A tryptophan closes the target chain, and its broad ring lies in a site otherwise rich in small side chains and exposed backbone. The target is a resolvase/invertase-type recombinase catalytic domain-containing protein from an unclassified Streptomyces, and the binder is a 67-residue miniprotein that meets it with two helices. All structures here are computed, so every effect on binding is a prediction rather than a measurement.

Target sequence: MSLQRRSTLQRPDGLEALRYEHIAAITASVAGSGRLVRLAPYVLASTGEERRADLALITRHVIAAGMEVTSVSFADTGQPLPIRERSGWRAACQHAKQGFAHGIVAIARPAITTDPREYEAVLTDLFTHRLFLVFLPTEDDSGW

Starting binder: NLSPGQQRRKEVVKILNKHLKANKKELKKAQKELKTAKGKDARALWRAILIYKMIIALLKIQIKGAQ

The predicted pose of the binder on its target:
Amino acid sequence: MSLQRRSTLQRPDGLEALRYEHIAAITASVAGSGRLVRLAPYVLASTGEERRADLALITRHVIAAGMEVTSVSFADTGQPLPIRERSGWRAACQHAKQGFAHGIVAIARPAITTDPREYEAVLTDLFTHRLFLVFLPTEDDSGW
Amino acid sequence: NLSPGQQRRKEVVKILNKHLKANKKELKKAQKELKTAKGKDARALWRAILIYKMIIALLKIQIKGAQ
């Protein structure tokens, strides 16, 4: 699944491989049902200006991928709280779990959490509900 | 004549193929420009290329699933 086979000494960890597998399975399934994939944008930002810029970037790339964005976007602004204390993240997850989205899109993994245990819990919870999590590639990304 | 489900999948494939062609064109353009780019222009093109490749891979997965 890692499409960036260039011989890097870094490989996706097991959670990233699992995330990629779920992206592939869910997006293929949605298209197979005759529907376009719809994503809920989530932004973690320090300021309102950063929030707006990140949302615009997310929206542009989602649309380029032939996918749709939800009519409501979600965010947490200011100093980052632990992920279970973030009202914007909770709202994004609840919106998707209610069937309004097939997945959540954010700029990068640190927008979710830098704690691997929290990250595993987030992925597991989303996968239980048949939801995927996708990020935009960055200059530091060794995958996609 | 197609069933309603087959018609929906055909319409999804048409939309996704349009996006696929557009992204492949932009990928080729970015790769060509990278050959002579320097500094921050090269870094921006490298990022764009990674994004186009991700988008193309996702489009291909969806198209295959809809066929």

Each round alters the baseline, the top-ranked binder so far.

## Round 1: Position 54

Met54 to Phe, in binder helix 2, ranks better and becomes the baseline. Methionine lies against target Pro137 and Trp144, while phenylalanine keeps Pro137 and reaches Val134 on a strand. The rigid ring probably fills this nonpolar patch more fully.

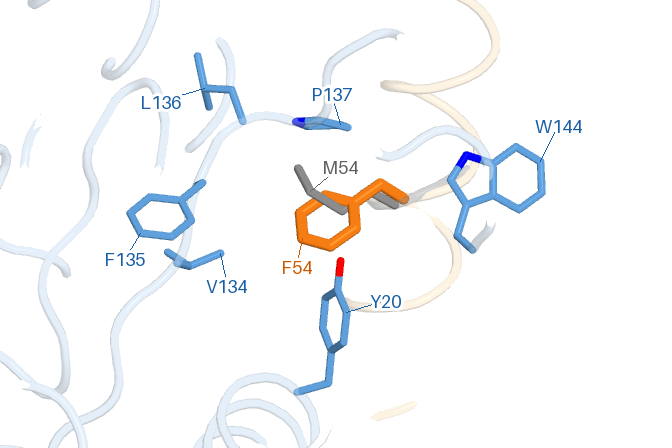
Met54 to Phe near target Val134, Pro137 and Trp144, with the old side chain gray, the new one orange and target residues blue. Only one of the repeated predictions is pictured each time, with dashes for its possible hydrogen bonds; the description keeps to bonds found in a majority of the models.

## Round 2: Position 9

Arg9 to Tyr, in helix 1, ranks far worse. Contact shifts from target Gly32 to Gly34, and binder Gln62 loses target Thr27. A stiff ring may fit this glycine-rich surface less readily than a flexible chain, disturbing the other helix too.

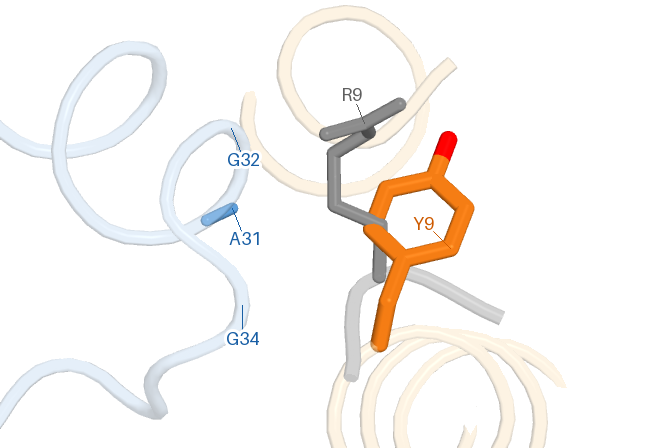
Arg9 to Tyr beside target Ala31, Gly32 and Gly34.

## Round 3: Position 51

Ile51 to Asn, in helix 2, scores about level with the baseline, so isoleucine stays. Isoleucine touches target His61 and Pro137, whereas asparagine keeps only the proline. The histidine contact appears to add little.

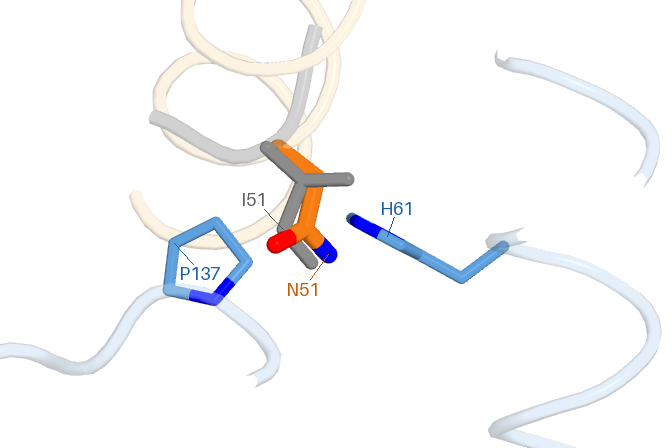
Ile51 to Asn with target His61 and Pro137.

## Round 4: Position 23

Asn23 to Leu, in helix 1, is predicted to impair binding severely. Asparagine hydrogen-bonds to the backbone of target Ala64, and the variant has no reliable placement on the target. Leucine is similar in size but cannot make that bond, which likely accounts for the loss.

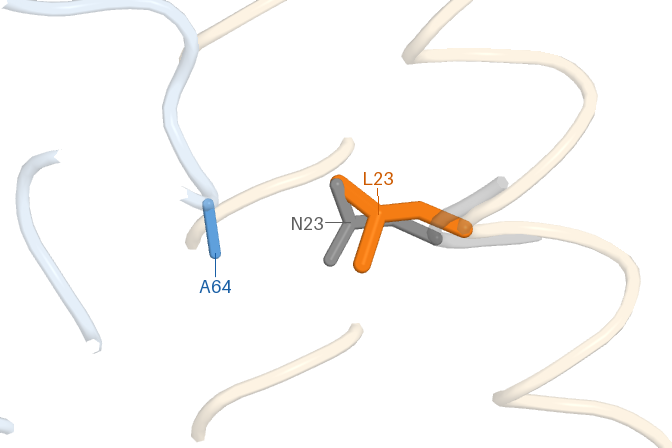
Asn23 to Leu near target Ala64, overlaid on the earlier design's pose.

## Round 5: Positions 47 and 59

Arg47 to His with Leu59 to Arg, both in helix 2, scores far below the baseline. Beforehand, Arg47 only grazes target Glu139, and Leu59 rests on target Ala65. Afterward, the binding arrangement is uncertain. A charge against alanine is a plausible problem, but this round cannot separate the changes.

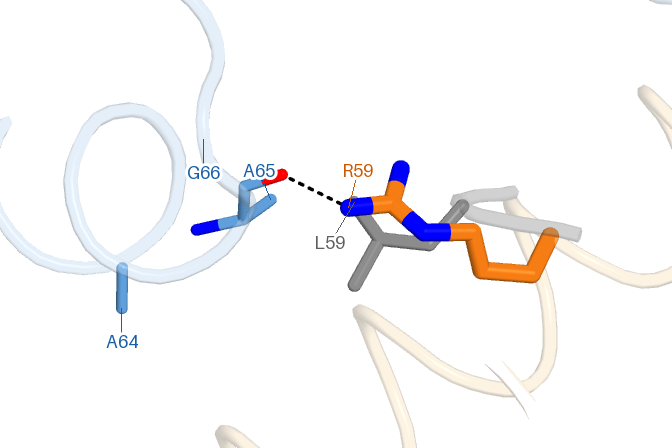
Leu59 to Arg beside target Ala64, Ala65 and Gly66.

## Round 6: Position 50

With Leu50 to Ile, predicted affinity increases, and the change is carried forward. This helix 2 side chain moves from target Ser142 to Glu139, a loop residue. Isoleucine branches closer to the backbone than its isomer leucine, so the benefit probably comes from shape.

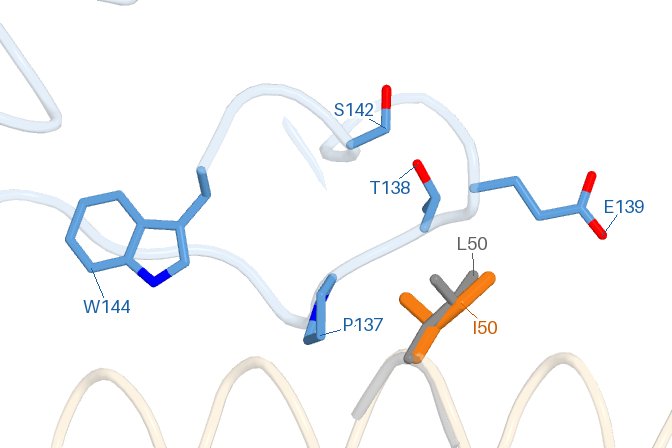
Leu50 to Ile near target Pro137, Thr138, Glu139 and Ser142.

## Round 7: Position 59

Leu59 to Arg, now alone, ranks far worse. Leucine covers target Ala65, whereas the arginine variant cannot be positioned with confidence. Alanine's methyl group offers nothing to offset burying a charge. This change could thus explain round 5, although the effect of binder His47 remains unknown.

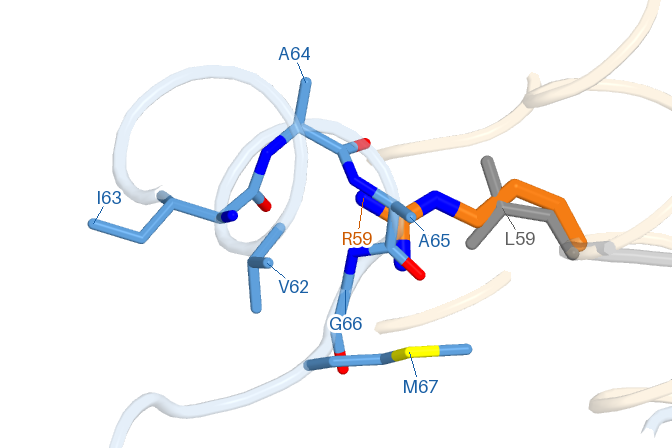
Leu59 to Arg, overlaid on the earlier pose, along target Val62 through Met67.

## Round 8: Position 58

Leu58 to Arg is predicted to bind far worse. Leucine in helix 2 nestles against target Met67 and Trp144, but arginine finds no lasting partner. Binder Ile51 and Phe54 also lose target His61 and Val134, respectively, though binder Gln62 picks up Met67. A charge in this hydrophobic cluster seems to unsettle its neighbors.

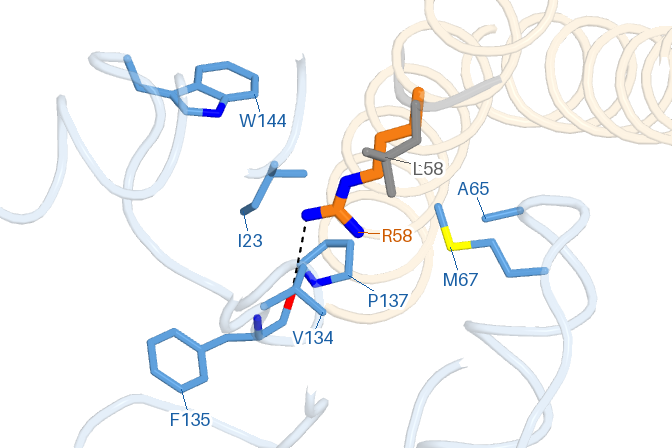
Leu58 to Arg among target Met67, Val134, Pro137 and Trp144.

## Round 9: Positions 62 and 65

Gln62 to Trp with Gly65 to Val sharply decreases predicted affinity. Near the end of helix 2, glutamine touches target Thr27 and hydrogen-bonds to the backbone of target Ala65, while glycine skims target Ala28, Ala31 and Gly32. No dependable pose emerges for the variant. Crowding, the lost bond or both may be responsible.

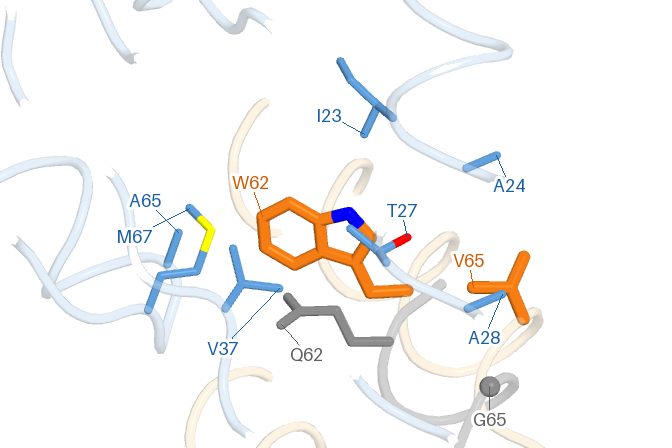
Gln62 to Trp and Gly65 to Val near target Thr27, Ala28, Ala65 and Met67.

## Round 10: Positions 9 and 57

Arg9 to Ala with Ala57 to Leu scores far below the baseline. Arginine lies against target Gly32, which the new alanine only brushes. In helix 2, Ala57 meets target Trp144, but leucine holds no consistent contact. A new salt bridge from binder Arg47 to target Glu139 evidently does not compensate, and either change could be at fault.

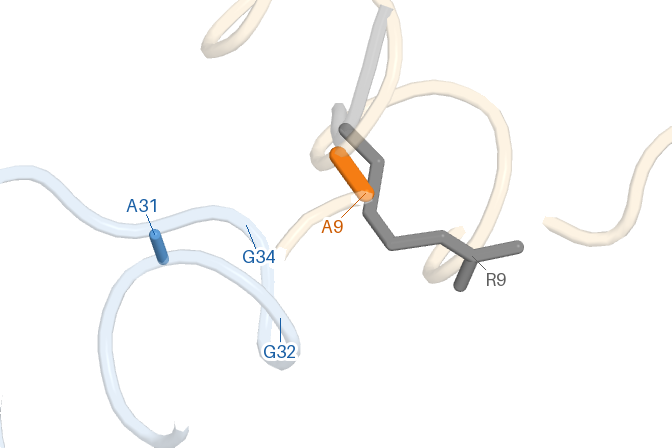
Arg9 to Ala beside target Ala31, Gly32 and Gly34.

## Round 11: Positions 8 and 61

Arg8 to Ser with Ile61 to Val leaves the ranking essentially unchanged, and neither is kept. Serine in helix 1 touches target Gly34, as arginine does. Valine in helix 2 retains target Ala24 but gives up Trp144. Both shortenings seem tolerated, unless their effects cancel.

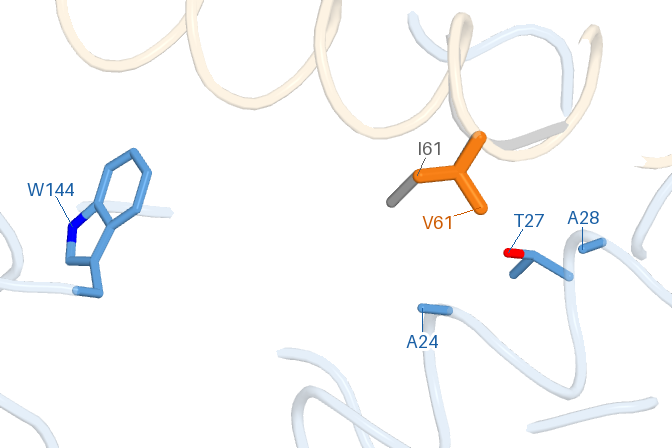
Ile61 to Val with target Ala24, Thr27, Ala28 and Trp144.

## Round 12: Positions 5 and 43

Gly5 to Gln with Arg43 to Asn is predicted to improve binding, and both enter the baseline. Where glycine has no stable contact, glutamine reaches from helix 1 to lie against target Ser33 and hydrogen-bond to the backbone of Gly32 and Ser33. Position 43, in helix 2, has no regular target partner before or after. Gln5 is the likelier contributor, though it is not tested alone.

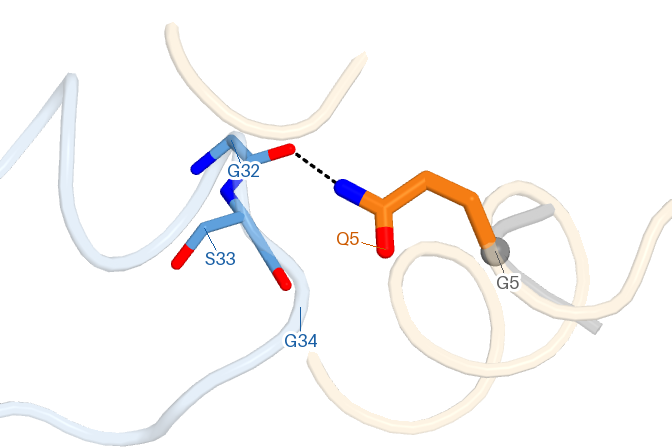
Gly5 to Gln beside target Gly32, Ser33 and Gly34.

## Round 13: Positions 12 and 61

Val12 to Gln with Ile61 to Trp ranks far worse. Valine in helix 1 sits against target Ala31 and the loop from Gly34 to Leu36, while isoleucine spans target Ala24 and Trp144. The variant's placement is unresolved. A buried amide or an oversized ring could each disrupt the fit.

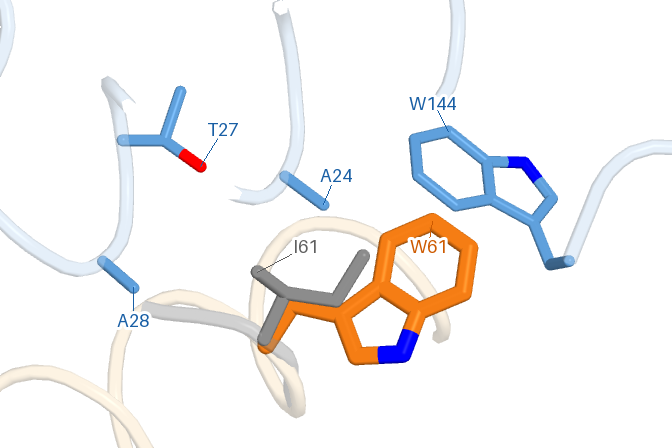
Ile61 to Trp, overlaid on the earlier pose, near target Ala24, Thr27 and Trp144.

## Round 14: Positions 59 and 61

Predicted affinity decreases steeply for Leu59 to Phe with Ile61 to Met. The original leucine meets target Ala65, and the isoleucine meets target Ala24 and Trp144. The variant gives no trustworthy complex. Phenylalanine may be too bulky against the target helix, but methionine could share the blame.

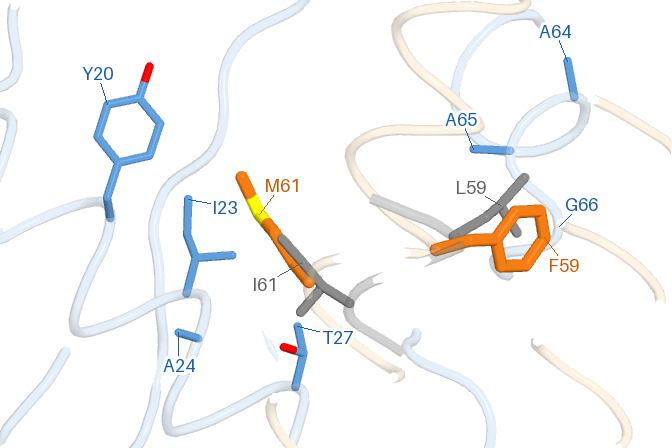
Leu59 to Phe and Ile61 to Met near target Ala24, Thr27, Ala64 and Ala65.

## Round 15: Positions 5 and 66

Gln5 to Glu with Ala66 to Tyr is predicted to bind much worse. Gln5 bonds to the backbone of target Gly32 and Ser33, and Ala66, at the tip of helix 2, rests on target Ala31. How the variant sits is unclear. Charged glutamate cannot donate a hydrogen bond to a carbonyl, and tyrosine needs far more room, so either might explain the result.

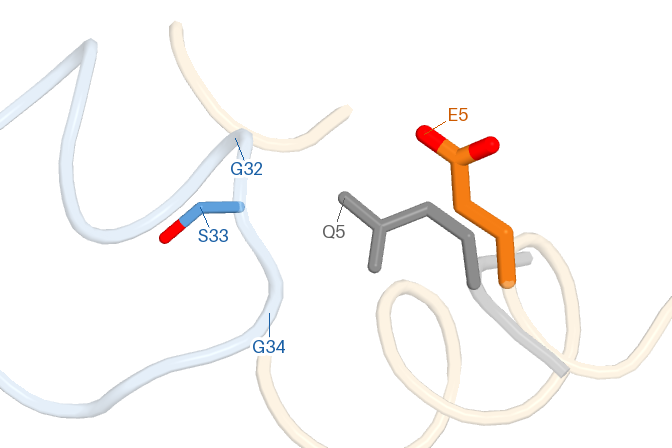
Gln5 to Glu, overlaid on the earlier pose, beside target Gly32, Ser33 and Gly34.

## Round 16: Position 61

Ile61 to Leu scores below the baseline. Both side chains reach target Ala24 and Trp144, but binder Val12 loses target Ala31, and binder Gln62 trades target Thr27 for Met67. Moving the branch point may shift how both helices settle.

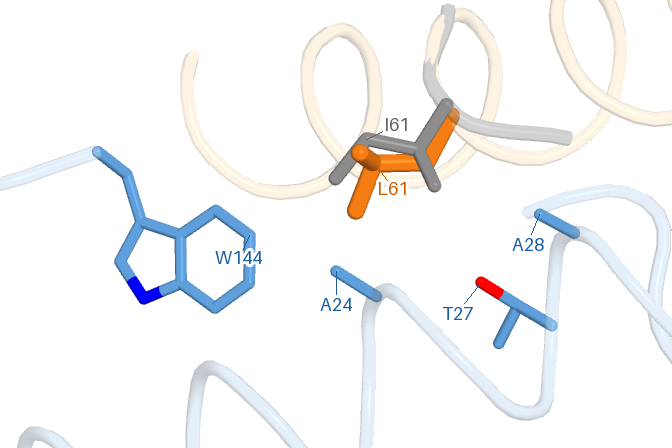
Ile61 to Leu with target Ala24, Thr27, Ala28 and Trp144.

## Round 17: Positions 57 and 61

Ala57 to Lys with Ile61 to Lys ranks worse, so the baseline stands. Both positions still touch target Trp144, Lys61 keeps target Ala24, and Lys57 adds a hydrogen bond to the tryptophan's backbone. The lysines' hydrocarbon stems may preserve packing while their charges carry a cost near nonpolar surface.

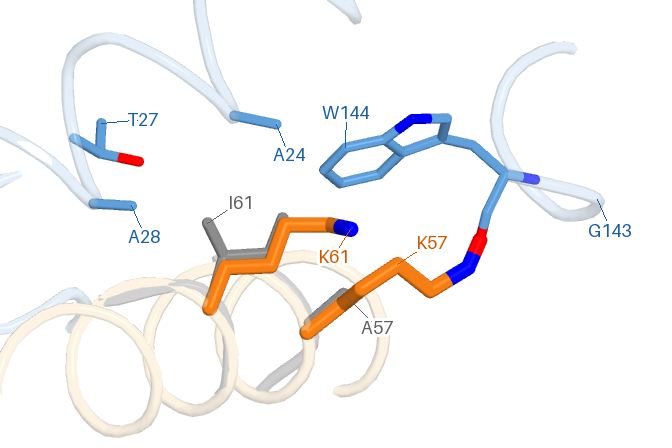
Ala57 to Lys and Ile61 to Lys near target Ala24, Gly143 and Trp144.

## What the predictions favor

The best design is the round 12 baseline, carrying Met54 to Phe, Leu50 to Ile, Gly5 to Gln and Arg43 to Asn. It ranks far better than the start, with a confidently modeled interface.

Final binder: NLSPQQQRRKEVVKILNKHLKANKKELKKAQKELKTAKGKDANALWRAIIIYKFIIALLKIQIKGAQ

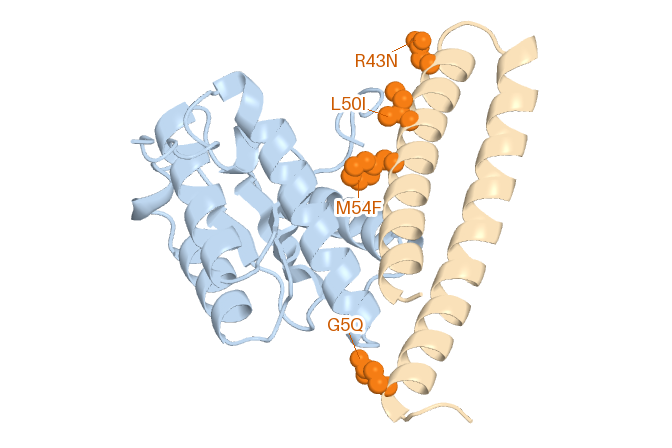
The final complex, with the target pale blue, the binder pale orange and side chains that differ from the start as orange spheres.

The predictions favor closely fitted hydrophobic side chains on binder helix 2: aromatic Phe54 against target Val134, Pro137 and Trp144, Leu58 against target Met67 and Trp144, and Leu59 on target Ala65. Isoleucine is preferred to leucine at binder positions 50 and 61. On helix 1, Val12 and Ile15 cover target Leu36, and Arg9 suits target Gly32.

Around this core, they favor polar side chains that bond to target backbone: binder Gln5 to Gly32 and Ser33, His19 to Ile63, Asn23 to Ala64, and Gln62 to Ala65. Of these, only Asn23 is tested alone.

Binder position 51, and perhaps 8, leaves room for variation. Avoid arginine at 58 or 59, tyrosine at 9 and loss of the hydrogen bond at 23. Paired changes also argue, less directly, against added bulk where helix 2 faces the target's alanines.